# Designing a Minibinder for a DUF1190 Domain-Containing Protein

The target was a DUF1190 domain-containing protein from Phyllobacteriaceae, and the binder was a 68-residue minibinder.

Target sequence: MKRSVAVSLVIMGAASLAACQDEAVDSAVYSSVDECIAGKIYTAEKCETDFRTAVTMHEKVAPAFQSKEDCEAEFGANQCTQPTEQHASGGFPFLPILAGYMIGRTLGGPAAAVPAQPVYRQAGTGAYVNAGGNTVARTTGPVKVSTSSPVAKTPAATTRTMARGGFGSRSMGVSA

Starting binder sequence: DDDDDDDDDVLRLPYKDDNGKEPPLYAMSYKNKYYLYVLKNGKFIPLPKKERKKYIKIFKKLRRERRQ

Structure prediction before any mutation:
């Protein structure tokens, strides 16, 4: 009987439809704290708190590249920098410069729906993407996020560098 | 001392770059680290290393004044 799993559809094996897409949460992408405040959707305190969260998360989760050239191929000329301290991947990789952040949201209860997190601007598309390479928005402002989206998950710490073409396809498994 | 983990505030500091422009400078502390970013052309550029000591002092002064 398929009905026994129909309501939430086999979330484990086939989050194909229902449960994964039944909840969409209003969030937003902003390129500055001032833009967030000017949007008048979130309080100044929320805008600042989520910015702090994204900035402190950025050092840990940003995609890391062994060479400047590989990073710039993804994020653009002069859009990559090295950390001043040794990175968890070992050494001093190239990271994209932070371009903005997402507003964190919960669904009125204890469930976290969308984490506050850093976003980066891809050179080829101009899109804002999270640390995992998932497109979150083409422009700043309000967005809707499915709770089943990869964007709804806290980004993982980056412990390995990647090669040219590895970002946006972290699941490819091509680790250097 | 007085620089433990209790300062989560984000402050916008006055800043003038080498070209005389005044882009926003955001400063904060977390877990004994200072984060200083200048917003230019939609990007958060780390404050140049040569300027960090000056602006960390300004941040600490303003943070102290707000804690009263």
């Amino acid at each position: 009987m398929k009905r026994s799993v129909a309501v939430s559809l086999v979330i484990m094996g086939a989050a194909s439809l229902a449960a994964c897409q039944d909840e969409a949460v209003d969030s937003a992408v902003y390129s500055s704290v001032d833009e967030c405040i000017a949007g008048k959707i979130y309080t100044a305190e929320k805008c600042e708190t989520d910015f702090r969260t994204a900035v402190t998360m950025h050092e840990k989760v940003a995609p890391a590249f062994q060479s400047k050239e590989d990073c710039e191929a993804e994020f653009g000329a002069n859009q990559c920098t090295q950390p001043t301290e040794q990175h968890a991947s070992g050494g001093f990789p190239f990271l994209p410069i932070l371009a903005g952040y997402m507003i964190g949201r919960t669904l009125g209860g204890p469930a976290a729906a969308v984490p506050a997190q850093p976003v980066y601007r891809q050179a080829g598309t101009g899109a804002y993407v999270n640390a995992g390479g998932n497109t979150v928005a083409r422009t700043t402002g309000p967005v809707k996020v499915s709770t089943s989206s990869p964007v709804a998950k806290t980004p993982a710490a980056t412990t390995r560098t990647m090669a040219r073409g590895g970002f946006g396809s972290r699941s490819m498994g091509v680790s250097a | 001392d007085d620089d433990d983990d209790d300062d989560d505030d984000v402050l916008r500091l006055p800043y003038k770059d080498d070209n005389g422009k005044e882009p926003p400078l955001y400063a904060m502390s977390y877990k004994n680290k200072y984060y200083l970013y200048v917003l230019k052309n939609g990007k958060f550029i780390p404050l140049p290393k040569k300027e960090r000591k000056k602006y960390i002092k300004i941040f600490k002064k303003l943070r102290r004044e707000r804690r009263q």

The target's site included a helical face bearing Phe51, Arg52, Val55, Thr56 and Glu59, the stretch from Ser31 to Asp34, and the segment from Ile97 to Gly100, with Gln79, Glu85 and Arg121 also within reach. The binder met it mainly through four strands.

Every structure and outcome here reflects a computer model's picture of the interface, with nothing measured in a laboratory. Each trial was built on and compared with the best design so far, called the reference.

## Trial 1

Swapping the binder's Asp8→Arg, Tyr35→Leu and Tyr37→Trp was predicted to impair binding. In the starting design, loop residue Asp8 grazed the target's Arg52. On the third strand, Tyr35 lay against target Val55 and Thr56, and Tyr37 against Val55. The variant could not be docked reliably, and no single swap could be blamed.

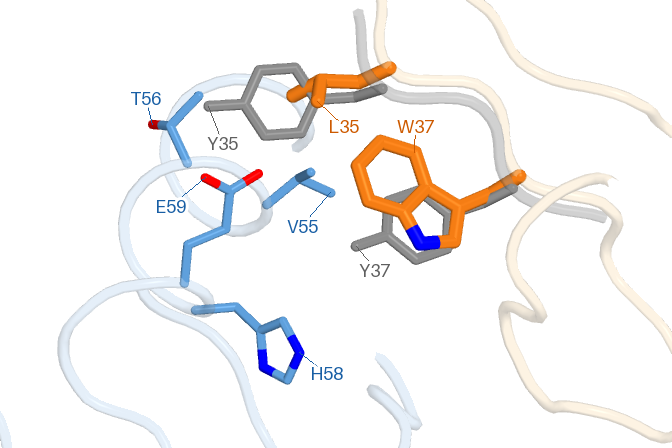
Binder Tyr37→Trp and Tyr35→Leu near target Val55, Thr56, His58 and Glu59, with old side chains gray, new ones orange and target residues blue. In every panel, a dashed line is a polar contact in that particular model; the text counts only contacts that most of the models share.

## Trial 2

On its own, binder Tyr35→Trp underperformed in silico. The tyrosine's packing on target Val55 and Thr56 gave way to an uncertain binding mode. Tryptophan's larger ring may have fitted poorly against this helix.

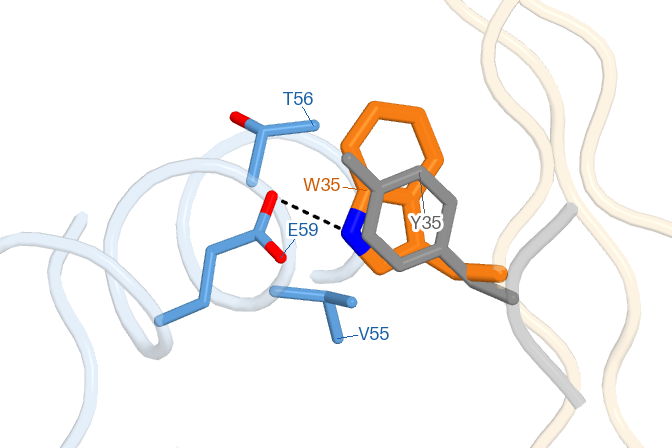
Binder Tyr35→Trp beside target Val55, Thr56 and Glu59.

## Trial 3

With Lys33→Leu and Leu39→Met, both on the third strand, the design was expected to be a weaker binder. Lys33 had formed a salt bridge with target Glu85, which leucine cannot make, while Leu39 had only brushed target Ser31 and Ser32. No dependable complex emerged to separate their effects.

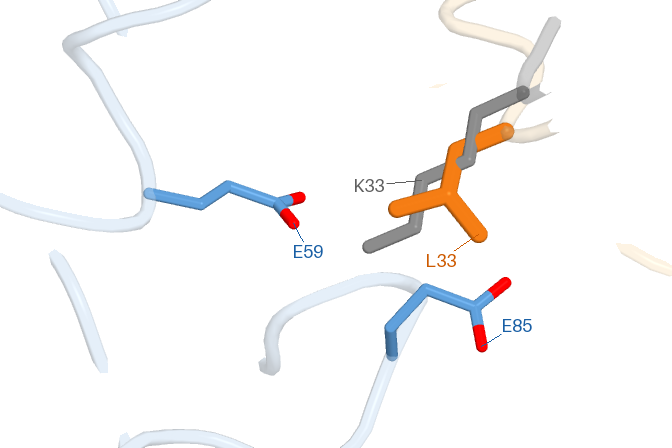
Binder Lys33→Leu with target Glu59 and Glu85.

## Trial 4

The binder swaps Asp8→Asn, Lys49→Glu and Glu51→Asp left predicted binding about the same. Asn8 turned a glancing contact with target Arg52 into a hydrogen bond, and binder Ser29 gained a backbone hydrogen bond to that arginine. In the binder's helix, Glu49 just reached target Thr84, and position 51 still lacked a steady partner. The starting design remained the reference.

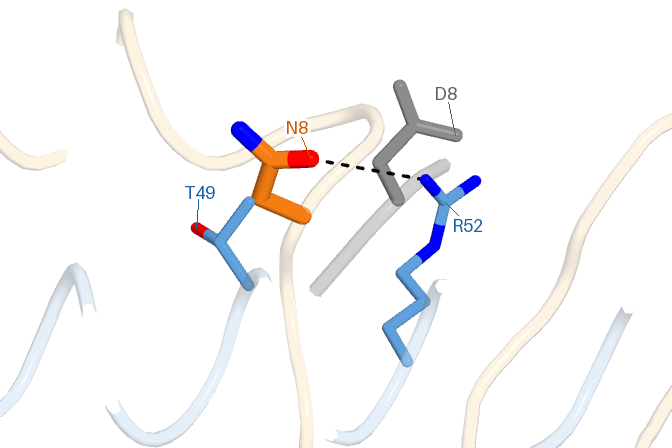
Binder Asp8→Asn near target Thr49 and Arg52.

## Trial 5

Binder Asp8→Pro with Tyr26→Leu was predicted to impair binding. On the second strand, Tyr26 had rested on target Val33 and Phe51 and hydrogen-bonded to Asp34. Leucine offers neither a ring nor a hydroxyl, a plausible cause of the loss. However, proline also restricts a loop's backbone, and the variant's placement was too uncertain to decide between them.

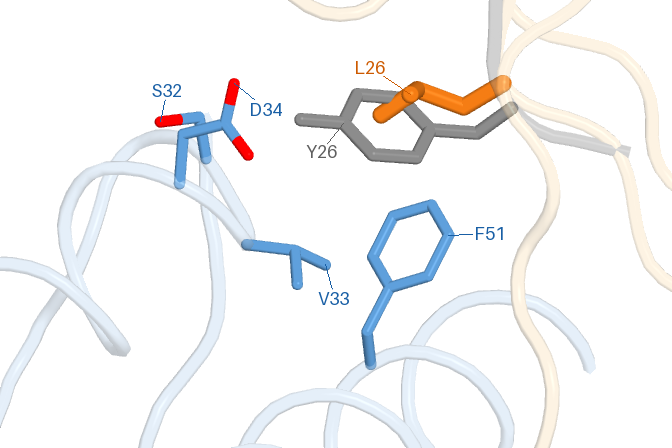
Binder Tyr26→Leu among target Ser32, Val33, Asp34 and Phe51.

## Trial 6

A weaker binder was expected from Phe44→Trp. This fourth-strand phenylalanine had nestled among target Ser31, Ser32, Phe51, Leu98 and Ala99, its backbone hydrogen-bonded to that of Leu98. With tryptophan the binder found no convincing position, suggesting that the space was too tight for a larger ring.

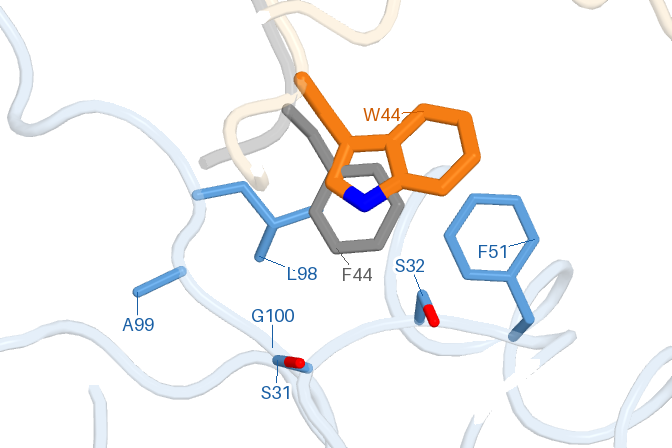
Binder Phe44→Trp amid target Ser31, Ser32, Phe51, Leu98, Ala99 and Gly100.

## Trial 7

The single binder swap Lys33→Met underperformed in silico. Methionine approaches lysine in length but lacks the charge to pair with target Glu85, and the complex was no longer modelled with confidence. The starting interface may have depended on that salt bridge.

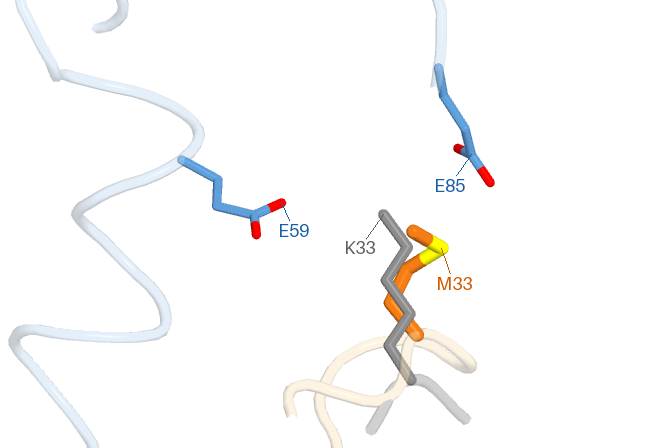
Binder Lys33→Met with target Glu59 and Glu85.

## Trial 8

Together, binder Asp4→Tyr, Met28→Phe and Lys43→Tyr were predicted to improve binding greatly. On the second strand, Phe28 kept methionine's contacts with target Phe51, Arg52 and Val55 and extended to Thr56. On the fourth, Tyr43 gave up lysine's hydrogen bond to target Gln79 but still lay against Gln79, Ile97 and Ala99, and now reached Arg121. Position 4, in a loop, had no steady contact before or after.

Binder Lys33 also moved its salt bridge from target Glu85 to Glu59, which gained a hydrogen bond from binder Tyr35. Broader ring packing and the removal of a positive charge near Arg121 may both have helped, though no swap was isolated. All three were carried into the new reference.

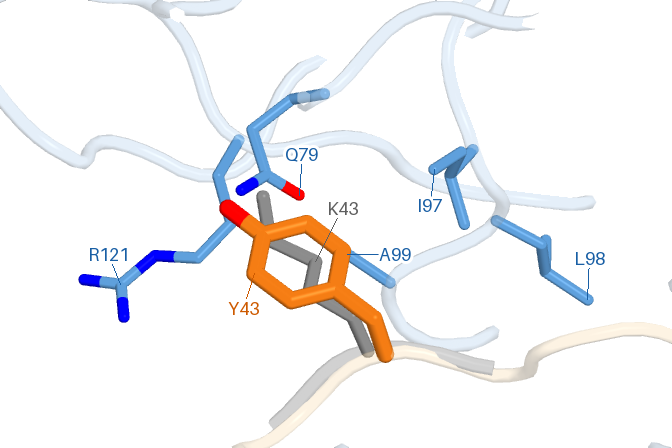
Binder Lys43→Tyr against target Gln79, Ile97, Leu98, Ala99 and Arg121.

## Trial 9

Binder Phe28→Leu, Tyr30→Ser and Tyr43→Phe performed much like the reference in silico and were not kept. Leu28 lost target Thr56, Ser30 on the same strand scarcely reached it, and binder Tyr35 lost its hydrogen bond to target Glu59. Phe43 retained all of tyrosine's packing partners. Neither close coverage of Thr56 nor the hydroxyl at position 43 appeared essential.

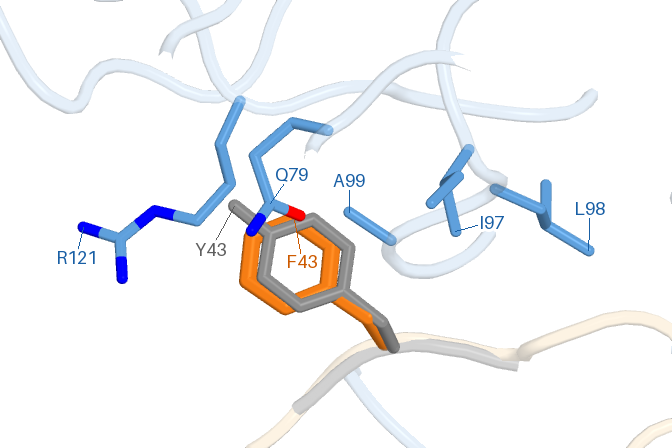
Binder Tyr43→Phe against target Gln79, Ile97, Leu98, Ala99 and Arg121.

## Trial 10

The combination of Asp8→Gln, Tyr35→Thr and Phe44→Ile was expected to give a far weaker binder. Gln8 lost the backbone hydrogen bond that Asp8 made to target Arg52 in this reference. Thr35 only skimmed target Val55, abandoning Thr56 and Glu59. Ile44 still met target Phe51 and Leu98 and added Gly100, but left Ser31, Ser32 and Ala99.

Binder Phe28 also slipped off target Phe51 and Thr56, and binder Tyr30 off Thr56. The grip on the helix seemed to loosen broadly, although the swaps' separate shares were unknown.

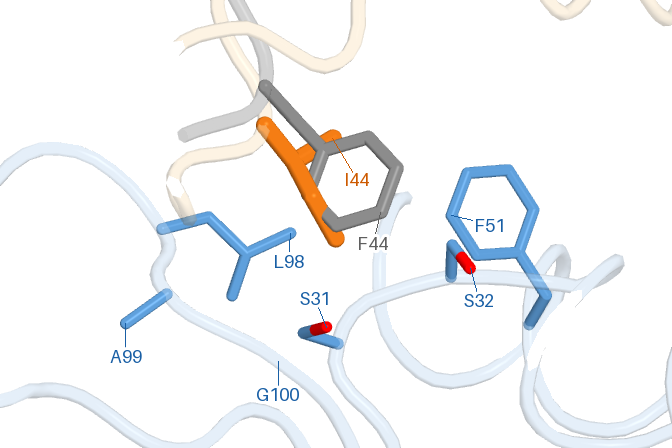
Binder Phe44→Ile amid target Ser31, Ser32, Phe51, Leu98, Ala99 and Gly100.

## Trial 11

Binder Lys33→Val made little difference to predicted binding, and lysine stayed. Valine lost the salt bridge to target Glu59 and found no other partner, while binder Tyr37 replaced Tyr35 in hydrogen-bonding to that glutamate. Given trial 7, the charge may have mattered less once the rest of the interface had improved, though valine's preference for strands could also have contributed.

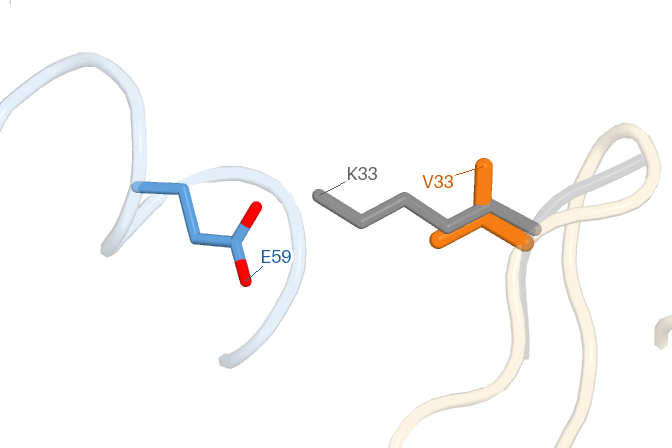
Binder Lys33→Val near target Glu59.

## Trial 12

The neighboring binder swaps Phe44→Asn and Ile45→Tyr outperformed the reference in silico. Asn44 surrendered much of the ring's packing but stayed against target Leu98, kept the backbone pairing there, and hydrogen-bonded through its side chain to the backbones of Ser31 and Leu98. Tyr45 preserved isoleucine's contact with target Ile97 and added a hydrogen bond to Gln79. Binder Tyr26 also settled against target Asp34.

An amide can both donate and accept hydrogen bonds, which may suit a space lined with backbone groups. Credit belonged to the pair, and both swaps entered the reference.

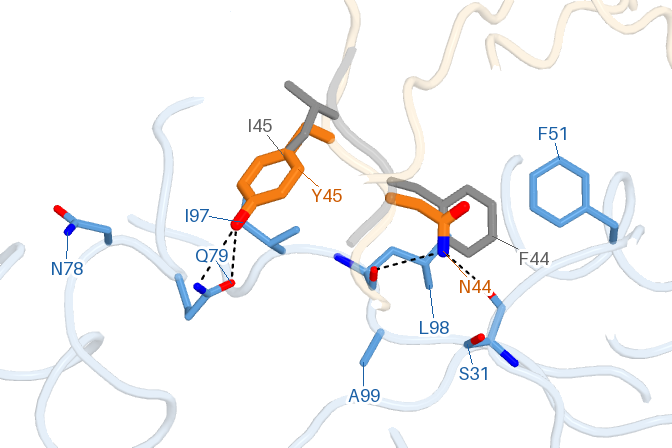
Binder Phe44→Asn and Ile45→Tyr with target Ser31, Phe51, Asn78, Gln79, Ile97, Leu98 and Ala99.

## Trial 13

Predicted binding held roughly steady with binder Tyr37→Ser, which was not adopted. Serine lost the ring's packing on target Val55 and only grazed Phe51. Binder Phe28 and Tyr35 also covered Val55, perhaps making this ring dispensable.

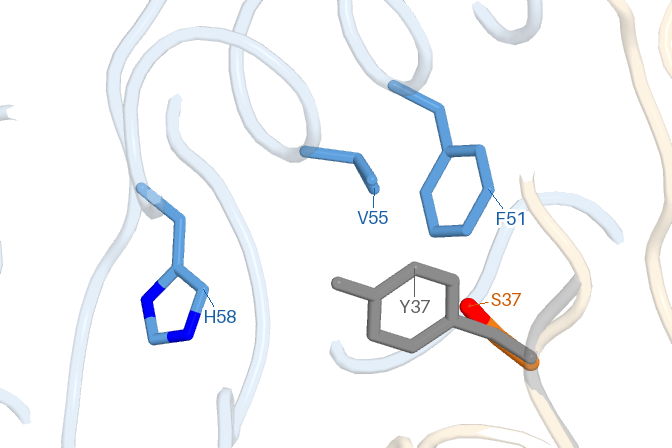
Binder Tyr37→Ser near target Phe51, Val55 and His58.

## Trial 14

Leu39→Tyr was expected to make a stronger binder. Leucine had leaned on target Ser32, whereas tyrosine covered both Ser31 and Ser32 and hydrogen-bonded to Ser31. A ring with a polar tip probably suited these small polar residues better.

Binder Tyr26 gained packing on target Val33 and a hydrogen bond to the Asp34 backbone. In the binder's loop, Asp9 was no longer close to the like-charged target Glu48, and Val10 lost contact with target Arg52. This variant became the reference.

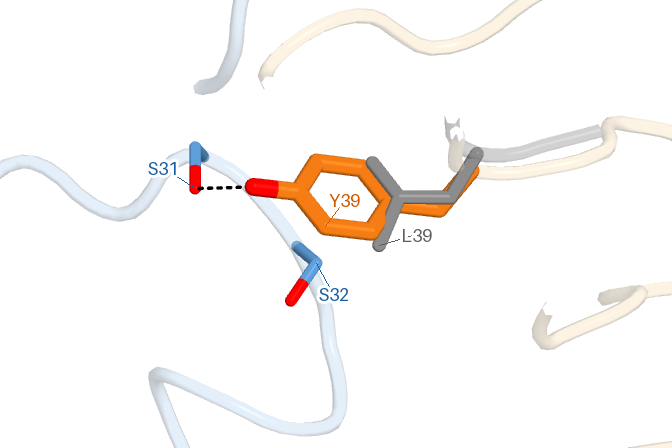
Binder Leu39→Tyr beside target Ser31 and Ser32.

## Trial 15

Binder Asn44→Asp ran about level with the reference in silico, so asparagine was retained. Aspartate kept the backbone pairing with target Leu98 and packed against Leu98 and Phe51, but lost the amide's hydrogen bonds. Binder Pro24 gained contact with target Asp34, and binder Tyr37 replaced Tyr26 against target Phe51. Either these shifts compensated, or the amide's bonds mattered less than its compact shape.

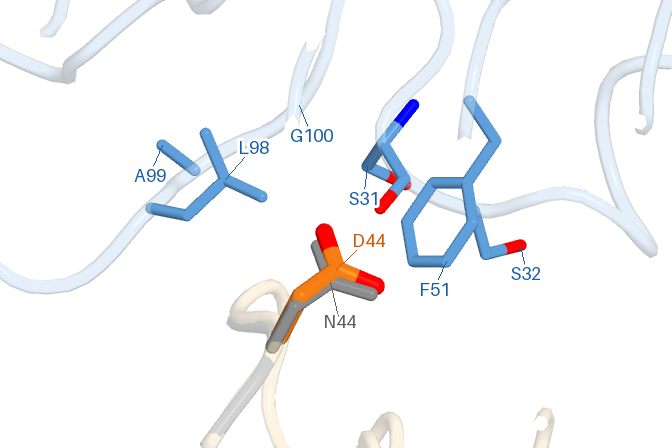
Binder Asn44→Asp amid target Ser31, Ser32, Phe51, Leu98, Ala99 and Gly100.

## Trial 16

Pairing binder Tyr39→Leu with Tyr43→Arg was predicted to impair binding. Leu39 lost target Ser31, undoing the swap favored in trial 14. Arg43 kept tyrosine's packing partners and hydrogen-bonded to target Gln79, but placed a positive charge beside Arg121. Hydrogen bonds from binder Tyr26 to the target's Asp34 backbone and from binder Tyr35 to target Glu59 also disappeared. Repulsion may have contributed, though the reversal at position 39 could have explained the decline alone.

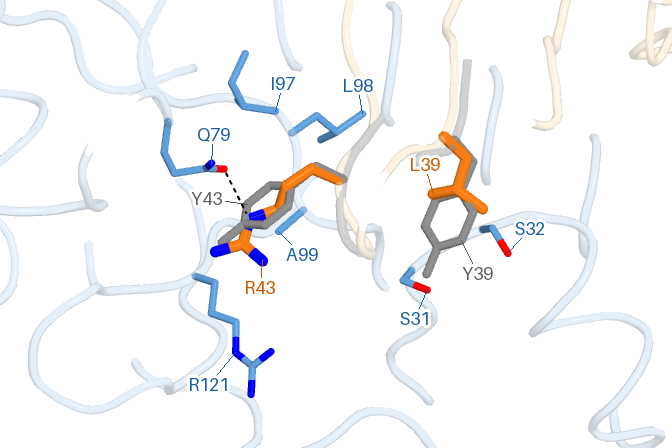
Binder Tyr43→Arg and Tyr39→Leu with target Ser31, Ser32, Gln79, Ile97, Leu98, Ala99 and Arg121.

## Trial 17

Binder Asp8→Ser had no clear effect on predicted binding and was not kept. A faint contact with target Arg52 became a backbone hydrogen bond. As in trial 4, an extra bond from this probably flexible loop brought no evident gain.

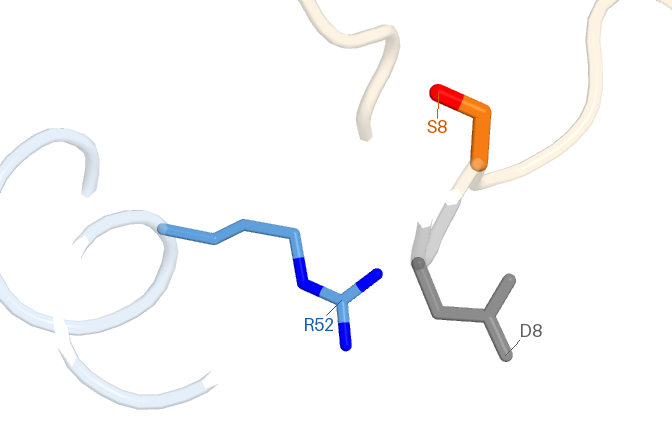
Binder Asp8→Ser beside target Arg52.

## The final design

The best design came from trial 14 and carried Asp4→Tyr, Met28→Phe, Leu39→Tyr, Lys43→Tyr, Phe44→Asn and Ile45→Tyr. Its interface was modelled with confidence, and it was expected to be a far stronger binder than the starting design.

Final binder sequence: DDDYDDDDDVLRLPYKDDNGKEPPLYAFSYKNKYYLYVYKNGYNYPLPKKERKKYIKIFKKLRRERRQ

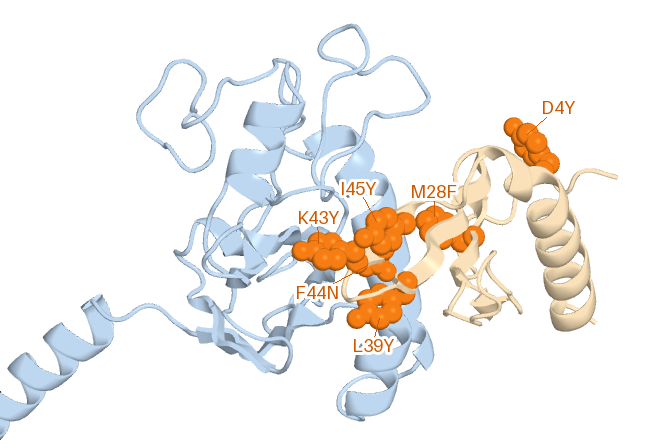
The whole final complex, with the target pale blue, the binder pale orange and side chains that differ from the start as orange spheres.

## What the target wants from a binder

Along the target's helix from Phe51 to Glu59, the predictions favored a hydrophobic residue at binder position 28, phenylalanine or possibly leucine, and tyrosine at 35. Every design that replaced Tyr35 fared worse, although only tryptophan was tested alone. Around target Ser31 to Asp34, they favored tyrosines at binder positions 26 and 39, which combined packing with hydrogen bonding. The clearer evidence was for 39. Binder Arg12 formed a salt bridge with target Asp34 but was never varied.

Along target Ile97 to Ala99, the favored arrangement was an uncharged aromatic ring at binder position 43, asparagine or aspartate at 44 with its backbone paired to Leu98, and tyrosine at 45. Binder Lys33 paired with the target's glutamates but became replaceable by valine, while position 37 tolerated serine and extra hydrogen bonds from position 8 offered little.

The predictions argued against tryptophan at binder position 35 or 44 and, more tentatively, against losing the ring at 26 or placing a positive charge beside the target's Arg121.